# Substitutions in a minibinder against an AlpA family phage regulatory protein

Target, an AlpA family phage regulatory protein from Pseudomonadaceae: MRTIHTPHQPSAAAQNFDPAITLIRMPDLEAITGLARPTVYKRLKDDPTFPRPVPLSNSKSRGSPVGFVLAEVQAWVRQRIALRGEAA

Starting design, a 68-residue minibinder: SEREEKEDSVWQAVFYGLEEGKADDEDYNEGFRVAEEIIRTDQFDKLEAKVDALVKQVAARAAARAAQ

The predicted pose of the binder on its target:
Amino acid sequence: MRTIHTPHQPSAAAQNFDPAITLIRMPDLEAITGLARPTVYKRLKDDPTFPRPVPLSNSKSRGSPVGFVLAEVQAWVRQRIALRGEAA
Amino acid sequence: SEREEKEDSVWQAVFYGLEEGKADDEDYNEGFRVAEEIIRTDQFDKLEAKVDALVKQVAARAAARAAQ
């Protein structure tokens, strides 16, 4: 969040939600991380520290909807920013 | 939107099918092409059958690799 600007009015839902218990869908995850969808799926495959999907239904079908915990996605982004400082 | 949900369902189904089949990188690339094709041609009603076929193909390739 930018610091000194007149607050841009976020959606009412965004203002009322704790990121630790907020689930977002894949398009929002792509927008927040800057990753294309195939790249996100490759991270899910290869990187166990990438945020894990949360089932949104009790169905066991492969196409069942999932979400991602917003706080975990934000934390992953913070880790990428921190790694910028570690790369010589 | 309802379209976004259908697209998400396609990607989810393909990805977890690939995970079931011990997919290699070539299989993931093929699976992603399948997902994009389903979406581009509006074949959402055929999703389950197309994923089942992909999983069988991936499993056969994995078995062939293990036999080398």
């Amino acid at each position: 969040m930018r610091t000194i600007h007149t607050p841009h009015q976020p959606s009412a839902a965004a203002q009322n939600f704790d990121p630790a218990i907020t689930l977002i869908r894949m398009p929002d995850l792509e927008a927040i991380t800057g990753l294309a969808r195939p790249t996100v799926y490759k991270r899910l495959k290869d990187d166990p520290t990438f945020p894990r999907p949360v089932p949104l239904s009790n169905s066991k079908s492969r196409g069942s909807p999932v979400g991602f915990v917003l706080a975990e996605v934000q934390a992953w982004v913070r880790q990428r920013i921190a790694l910028r400082g570690e790369a010589a | 939107s309802e379209r976004e949900e259908k697209e998400d369902s396609v990607w989810q189904a393909v990805f977890y099918g690939l995970e079931e089949g011990k997919a290699d990188d070539e299989d993931y690339n093929e699976g992603f092409r399948v997902a994009e094709e389903i979406i581009r041609t509006d074949q959402f009603d055929k999703l389950e059958a197309k994923v089942d076929a992909l999983v069988k193909q991936v499993a056969a390739r994995a078995a062939a690799r293990a036999a080398q």

The site combined a helical surface of the target, including R37, P38, Y41, K42, L44 and K45, with a loop spanning R62 to V66 and a patch around R25. All structures and changes in binding described here came from computational prediction rather than experiment.

In the starting design, W11 and F15 of binder helix 1 and Y28 and F32 of helix 2 lay against the helical surface, where binder D25 paired with target K45. Binder E5 and D8 formed salt bridges with target R25. Binder S9 and A13 hydrogen-bonded to the loop backbone, while Q12 reached both the loop and target Y41. Target R62 also met binder E20, V51 and D52.

## Y16F

The first mutant, Y16F, was predicted to bind more weakly than the starting design. The tyrosine in helix 1 had only grazed target P53 and R62, and phenylalanine grazed R62 alone. Binder D8 gained contact with target M26, but Q12 lost its hydrogen bond to target Y41 and its packing against G63, suggesting an indirect cost of removing the hydroxyl.

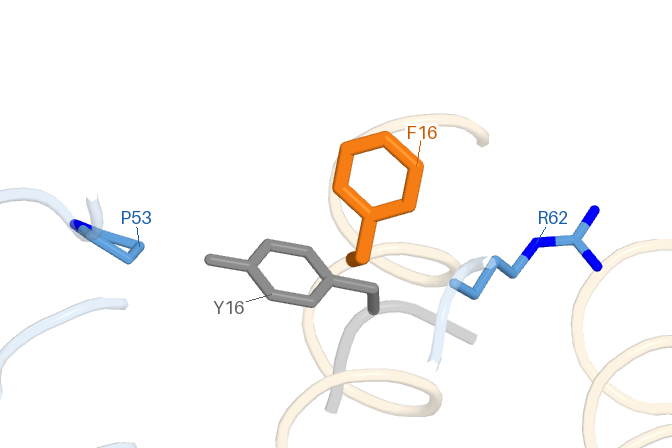
Y16F near target P53 and R62, with the old side chain in gray, the new one in orange and target residues in blue. Here and below, any dashes link polar atoms that lie close in one sampled model; the text follows the consensus of the predictions, so the two can differ.

## A13L

A13L gave a far poorer predicted binder than the starting design. Leucine lay against target R62 and G63 but lacked alanine's backbone hydrogen bond to R62. Binder E5, Q12 and V51 also lost interactions with target R25, Y41 and R62, respectively. The larger side chain probably kept helix 1 from seating closely against the loop.

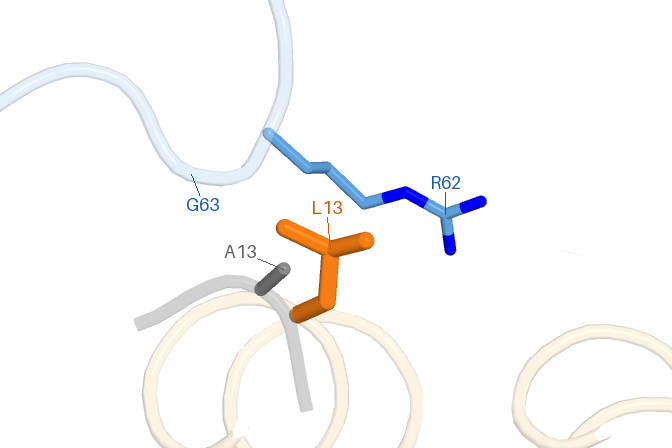
A13L beside target R62 and G63.

## D8L

With D8L, the binder was predicted to bind more tightly, and this mutant became the current lead. The helix 1 position exchanged its salt bridge to target R25 for packing against M26 and P27, nonpolar neighbours that plausibly suited leucine better. Binder S9 gained packing against target G63, and Q12 moved its hydrogen bond from target Y41 to the S64 backbone.

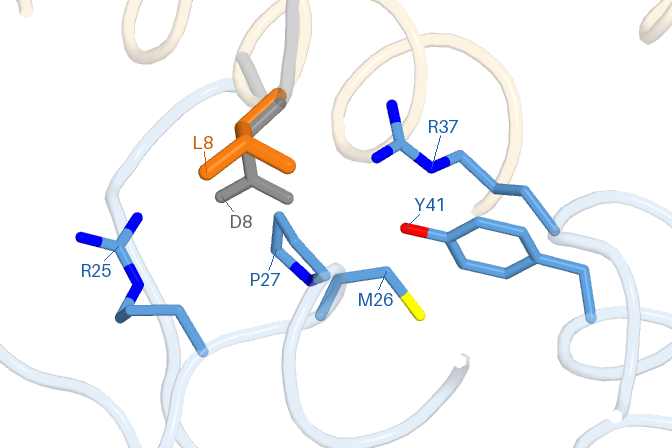
D8L among target R25, M26, P27, R37 and Y41.

## Q12V

Predicted binding was much weaker when Q12V was added to the current lead. Glutamine had reached from helix 1 to target V66 and the backbone of S64. Valine's short side chain could offer no hydrogen bond, a possible cause, although the mutant could not be placed reliably on the target.

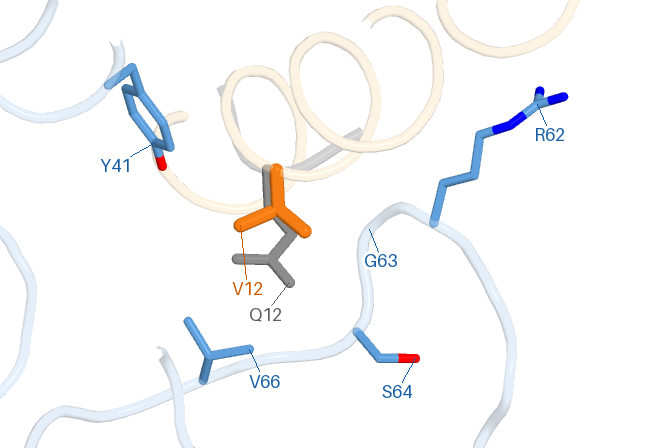
Q12V laid onto the earlier design's pose, with target Y41, R62, G63, S64 and V66.

## Y28M

Y28M made a far poorer predicted binder than the current lead, which carried D8L alone. The tyrosine in helix 2 had rested against target K45, and flexible methionine may have supported that contact less well in this background. The mutant's position on the target was too uncertain to check this.

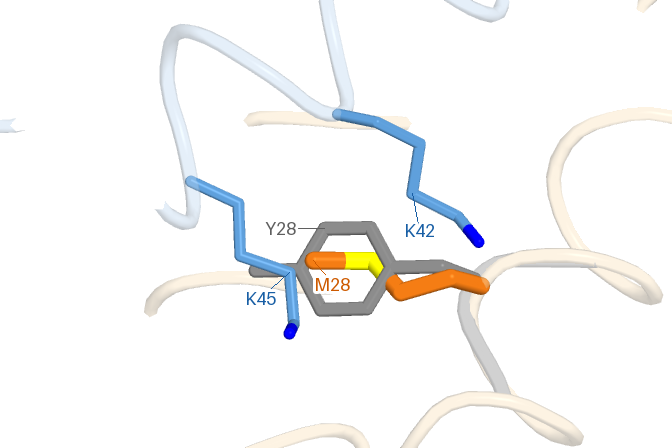
Y28M superimposed on the earlier design's pose, near target K42 and K45.

## A13D

The A13D mutant was predicted to bind more weakly than the current lead. Aspartate still touched target R62, but a hydrogen bond to the G63 backbone replaced the backbone bond to R62. Binder S9 lost its hold on G63, and Q12 its contact with target V66, so the new bond apparently came at the expense of the surrounding fit.

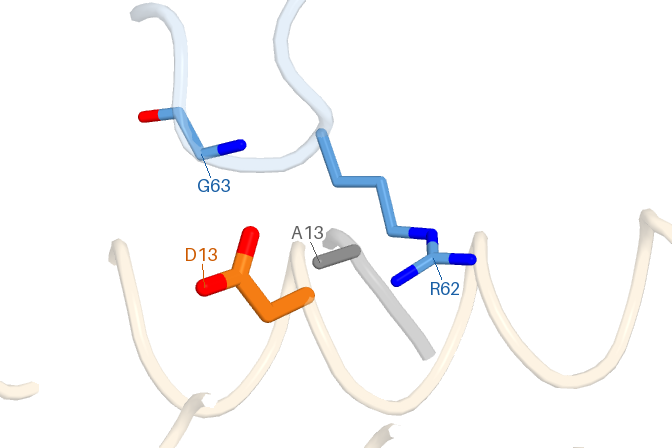
A13D next to target R62 and G63.

## G17S

Introducing G17S into helix 1 produced a poorer predicted binder. Serine, like glycine, made only marginal contact with target R62, while binder S9 stopped packing against target G63. The added hydroxyl found no partner on the target, but the contacts explained little beyond that.

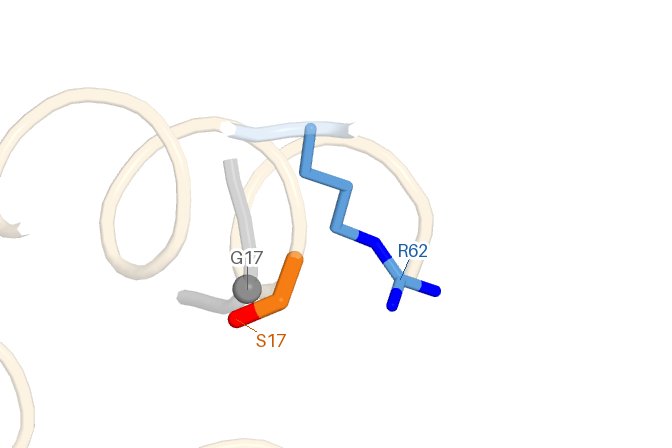
G17S near target R62.

## L8P

L8P was predicted to bind far more weakly than the current lead. Leucine had covered target M26 and P27, whereas the mutant yielded no dependable model of the complex. Proline, lacking a backbone amide hydrogen, probably disturbed helix 1 as well as removing leucine's packing surface.

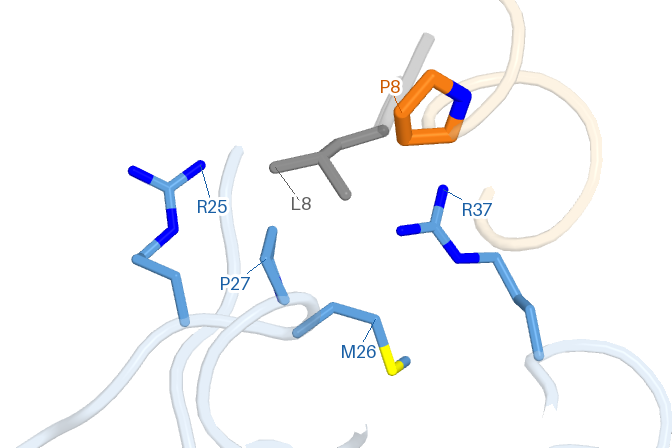
L8P with target R25, M26, P27 and R37.

## G17F

The substitution G17F weakened predicted binding. Glycine had skimmed target R62, but phenylalanine found no consistent contact with the target. As with serine, packing between binder S9 and target G63 disappeared, hinting that a side chain here subtly shifted helix 1.

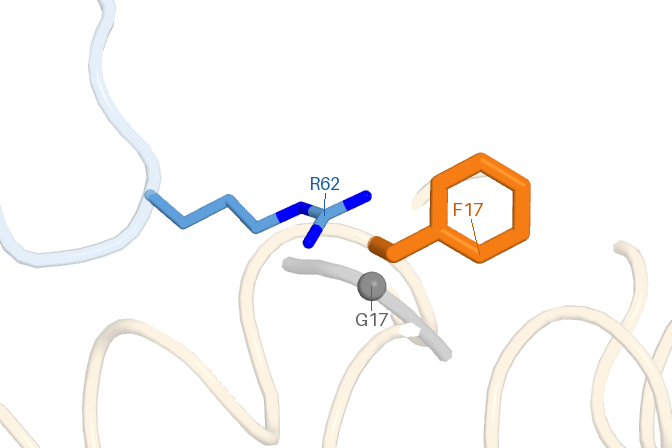
G17F shown with target R62.

## A13Y

A much poorer predicted binder resulted from A13Y. Tyrosine contacted target R62 and G63 without the backbone hydrogen bond to R62, and binder S9 and Q12 lost their contacts with target G63 and V66. Every replacement of A13 had removed that backbone bond, consistent with room for only a very small residue.

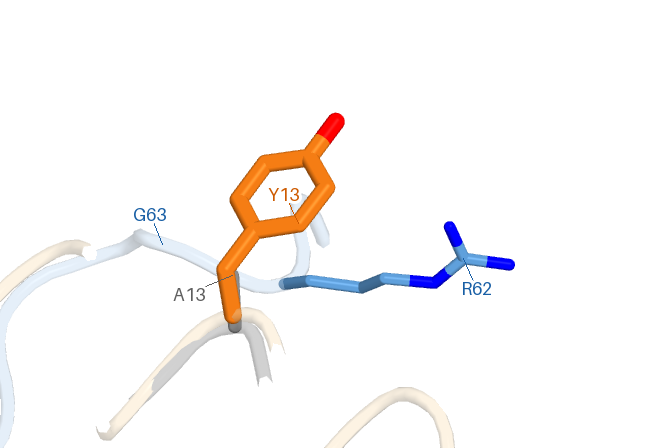
A13Y against target R62 and G63.

## E19I

The E19I mutant was a better predicted binder and became the current lead, carrying D8L with it. Neither residue at this helix 1 position touched the target consistently, and binder Y16 lost packing against target R62, so the contacts did not explain the gain.

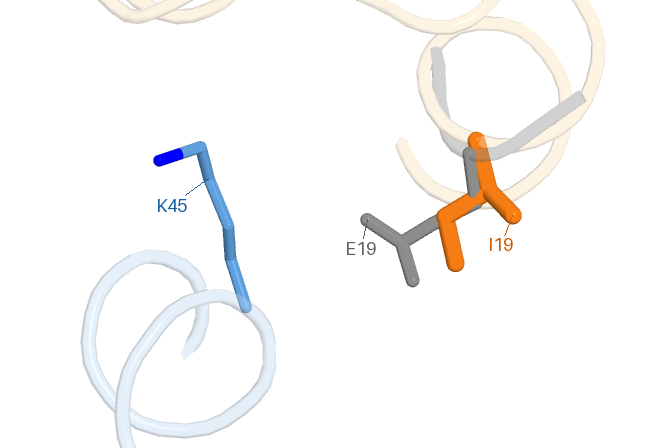
E19I shown with target K45.

## F15V

Relative to the current lead, F15V was predicted to bind much more weakly. The phenylalanine ring had extended from helix 1 to target Y41 and L44. No trustworthy arrangement emerged for the mutant, but valine was probably too short to span this hydrophobic patch.

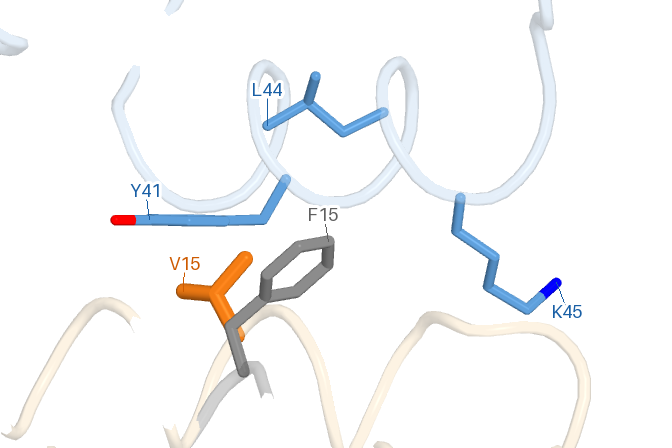
F15V laid onto the earlier design's pose, with target Y41, L44 and K45.

## E36W

E36W, in helix 2, gave a far poorer predicted binder. Glutamate had only brushed target P38, and the mutant's binding geometry was unresolved. So slight an original contact did not account for the size of the loss.

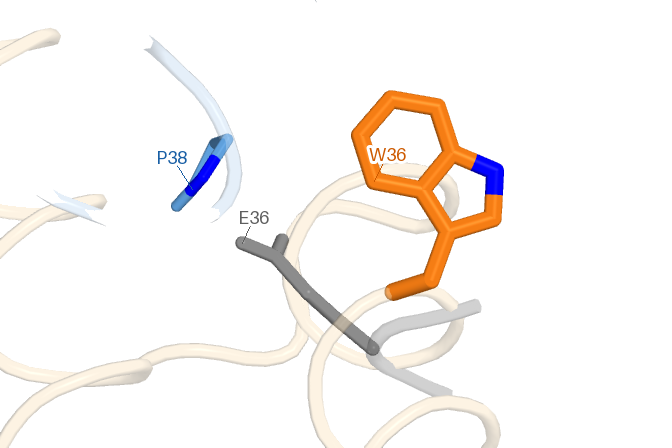
E36W near target P38.

## E36M

Predicted binding also fell sharply with E36M. Again the complex could not be modelled with confidence, leaving the fate of the light contact with target P38 unknown. Methionine and tryptophan were both largely nonpolar replacements, which suggested that this edge position preferred a polar side chain.

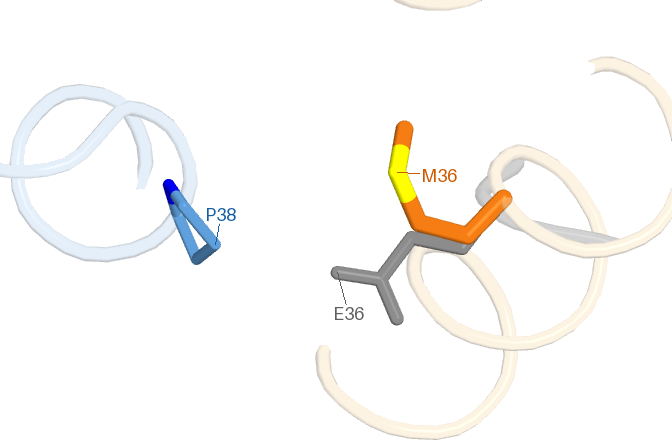
E36M superimposed on the earlier design's pose, near target P38.

## Y28M with D8L and E19I

Y28M, now made alongside D8L and E19I, was predicted to bind more tightly and became the current lead. Where tyrosine had contacted target K45, methionine lay against Y41, K42 and K45. Binder I19 gained packing against K45, and Y16 regained it against target R62. Binder D25 switched its salt bridge from K45 to K42 and no longer sat close to the like charge of target D46.

Only E19I distinguished this mutant from the earlier, much poorer Y28M mutant. Isoleucine may have helped cover K45, allowing methionine to settle across the neighbouring surface.

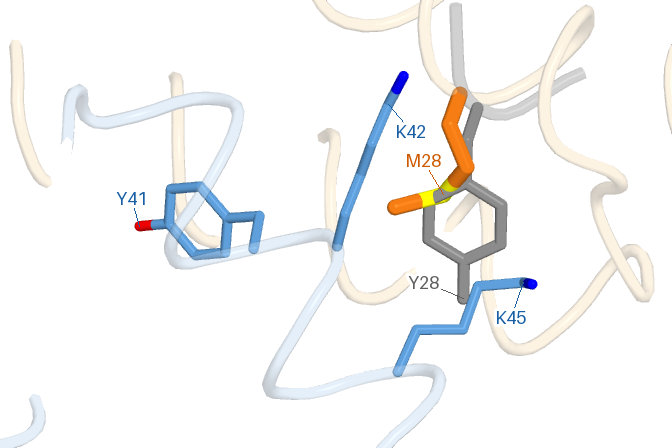
Y28M among target Y41, K42 and K45.

## F15M

F15M was a poorer predicted binder than the current lead. Methionine retained contact with target Y41 but not L44. Binder F32 lost its packing against Y41, and Y16 and E20 their interactions with target R62. Together with F15V, this suggested that the broad, rigid ring helped seat the wider interface.

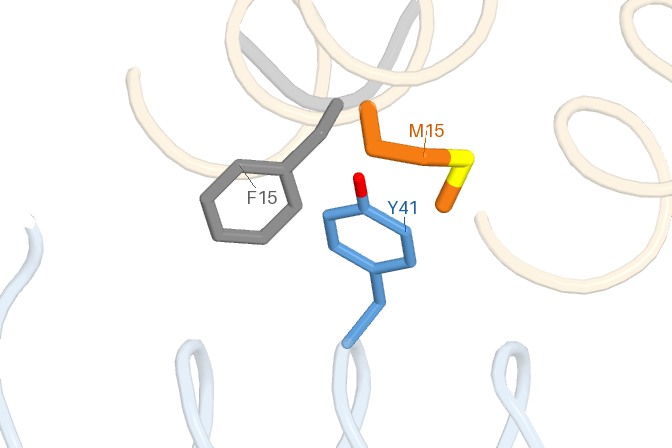
F15M beside target Y41, with the old binder laid onto the new pose.

## E36R

E36R left predicted binding essentially unchanged and was not carried forward. Glutamate had no persistent target contact in the current lead, and arginine only grazed target P38. Tolerance of the charge reversal fitted a preference for polarity of either sign, although the nonpolar substitutions had been tested before Y28M was adopted.

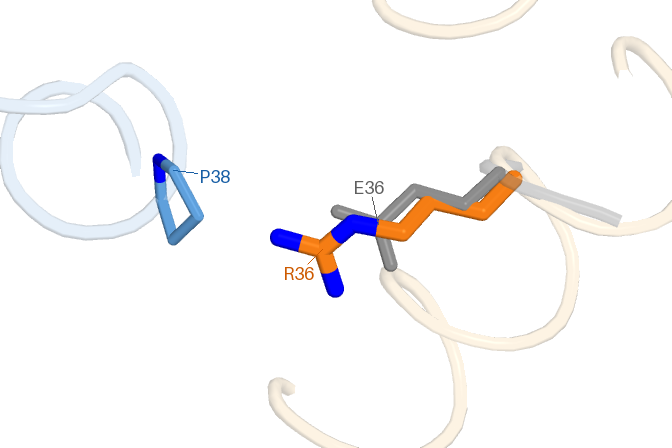
E36R near target P38.

## D8L, E19I and Y28M together

The best design overall combined these three substitutions. It had a confidently modelled interface and was predicted to bind far more tightly than the starting design.

Final sequence: SEREEKELSVWQAVFYGLIEGKADDEDMNEGFRVAEEIIRTDQFDKLEAKVDALVKQVAARAAARAAQ

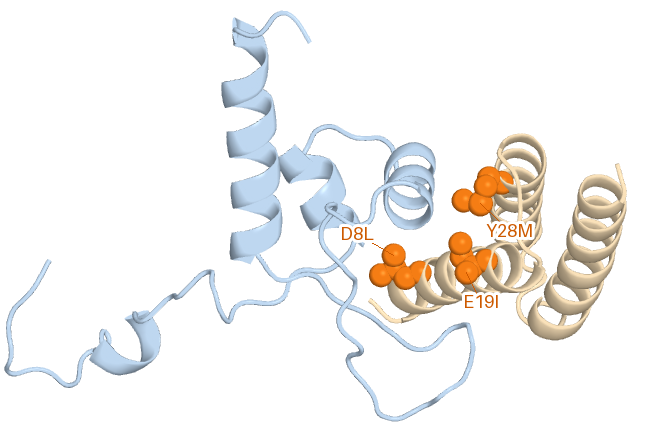
The final complex, with the target in pale blue, the binder in pale orange and the side chains changed by D8L, E19I and Y28M as orange spheres.

Against the target's helical surface, the predictions favored hydrophobic binder side chains: leucine at position 8 beside target P27, phenylalanine at 15 across Y41 and L44, and isoleucine at 19 beside K45. Methionine at 28 was favored only with I19 present. Binder W11 and F32 completed this packing, and D25 and N29 supplied polar partners for target K42, though these positions were not varied.

At the target loop, the predictions favored a close approach, with small alanine at binder position 13, glutamine at 12, tyrosine at 16 and glycine at 17. Among the untested binder residues, S9 bonded to the backbone of target G63, E5 paired with R25, and acidic E20, E48 and D52 joined V51 around R62. The predictions argued against enlarging binder A13 or G17, shortening Q12, removing the ring of F15, placing proline at position 8, or making position 36 hydrophobic.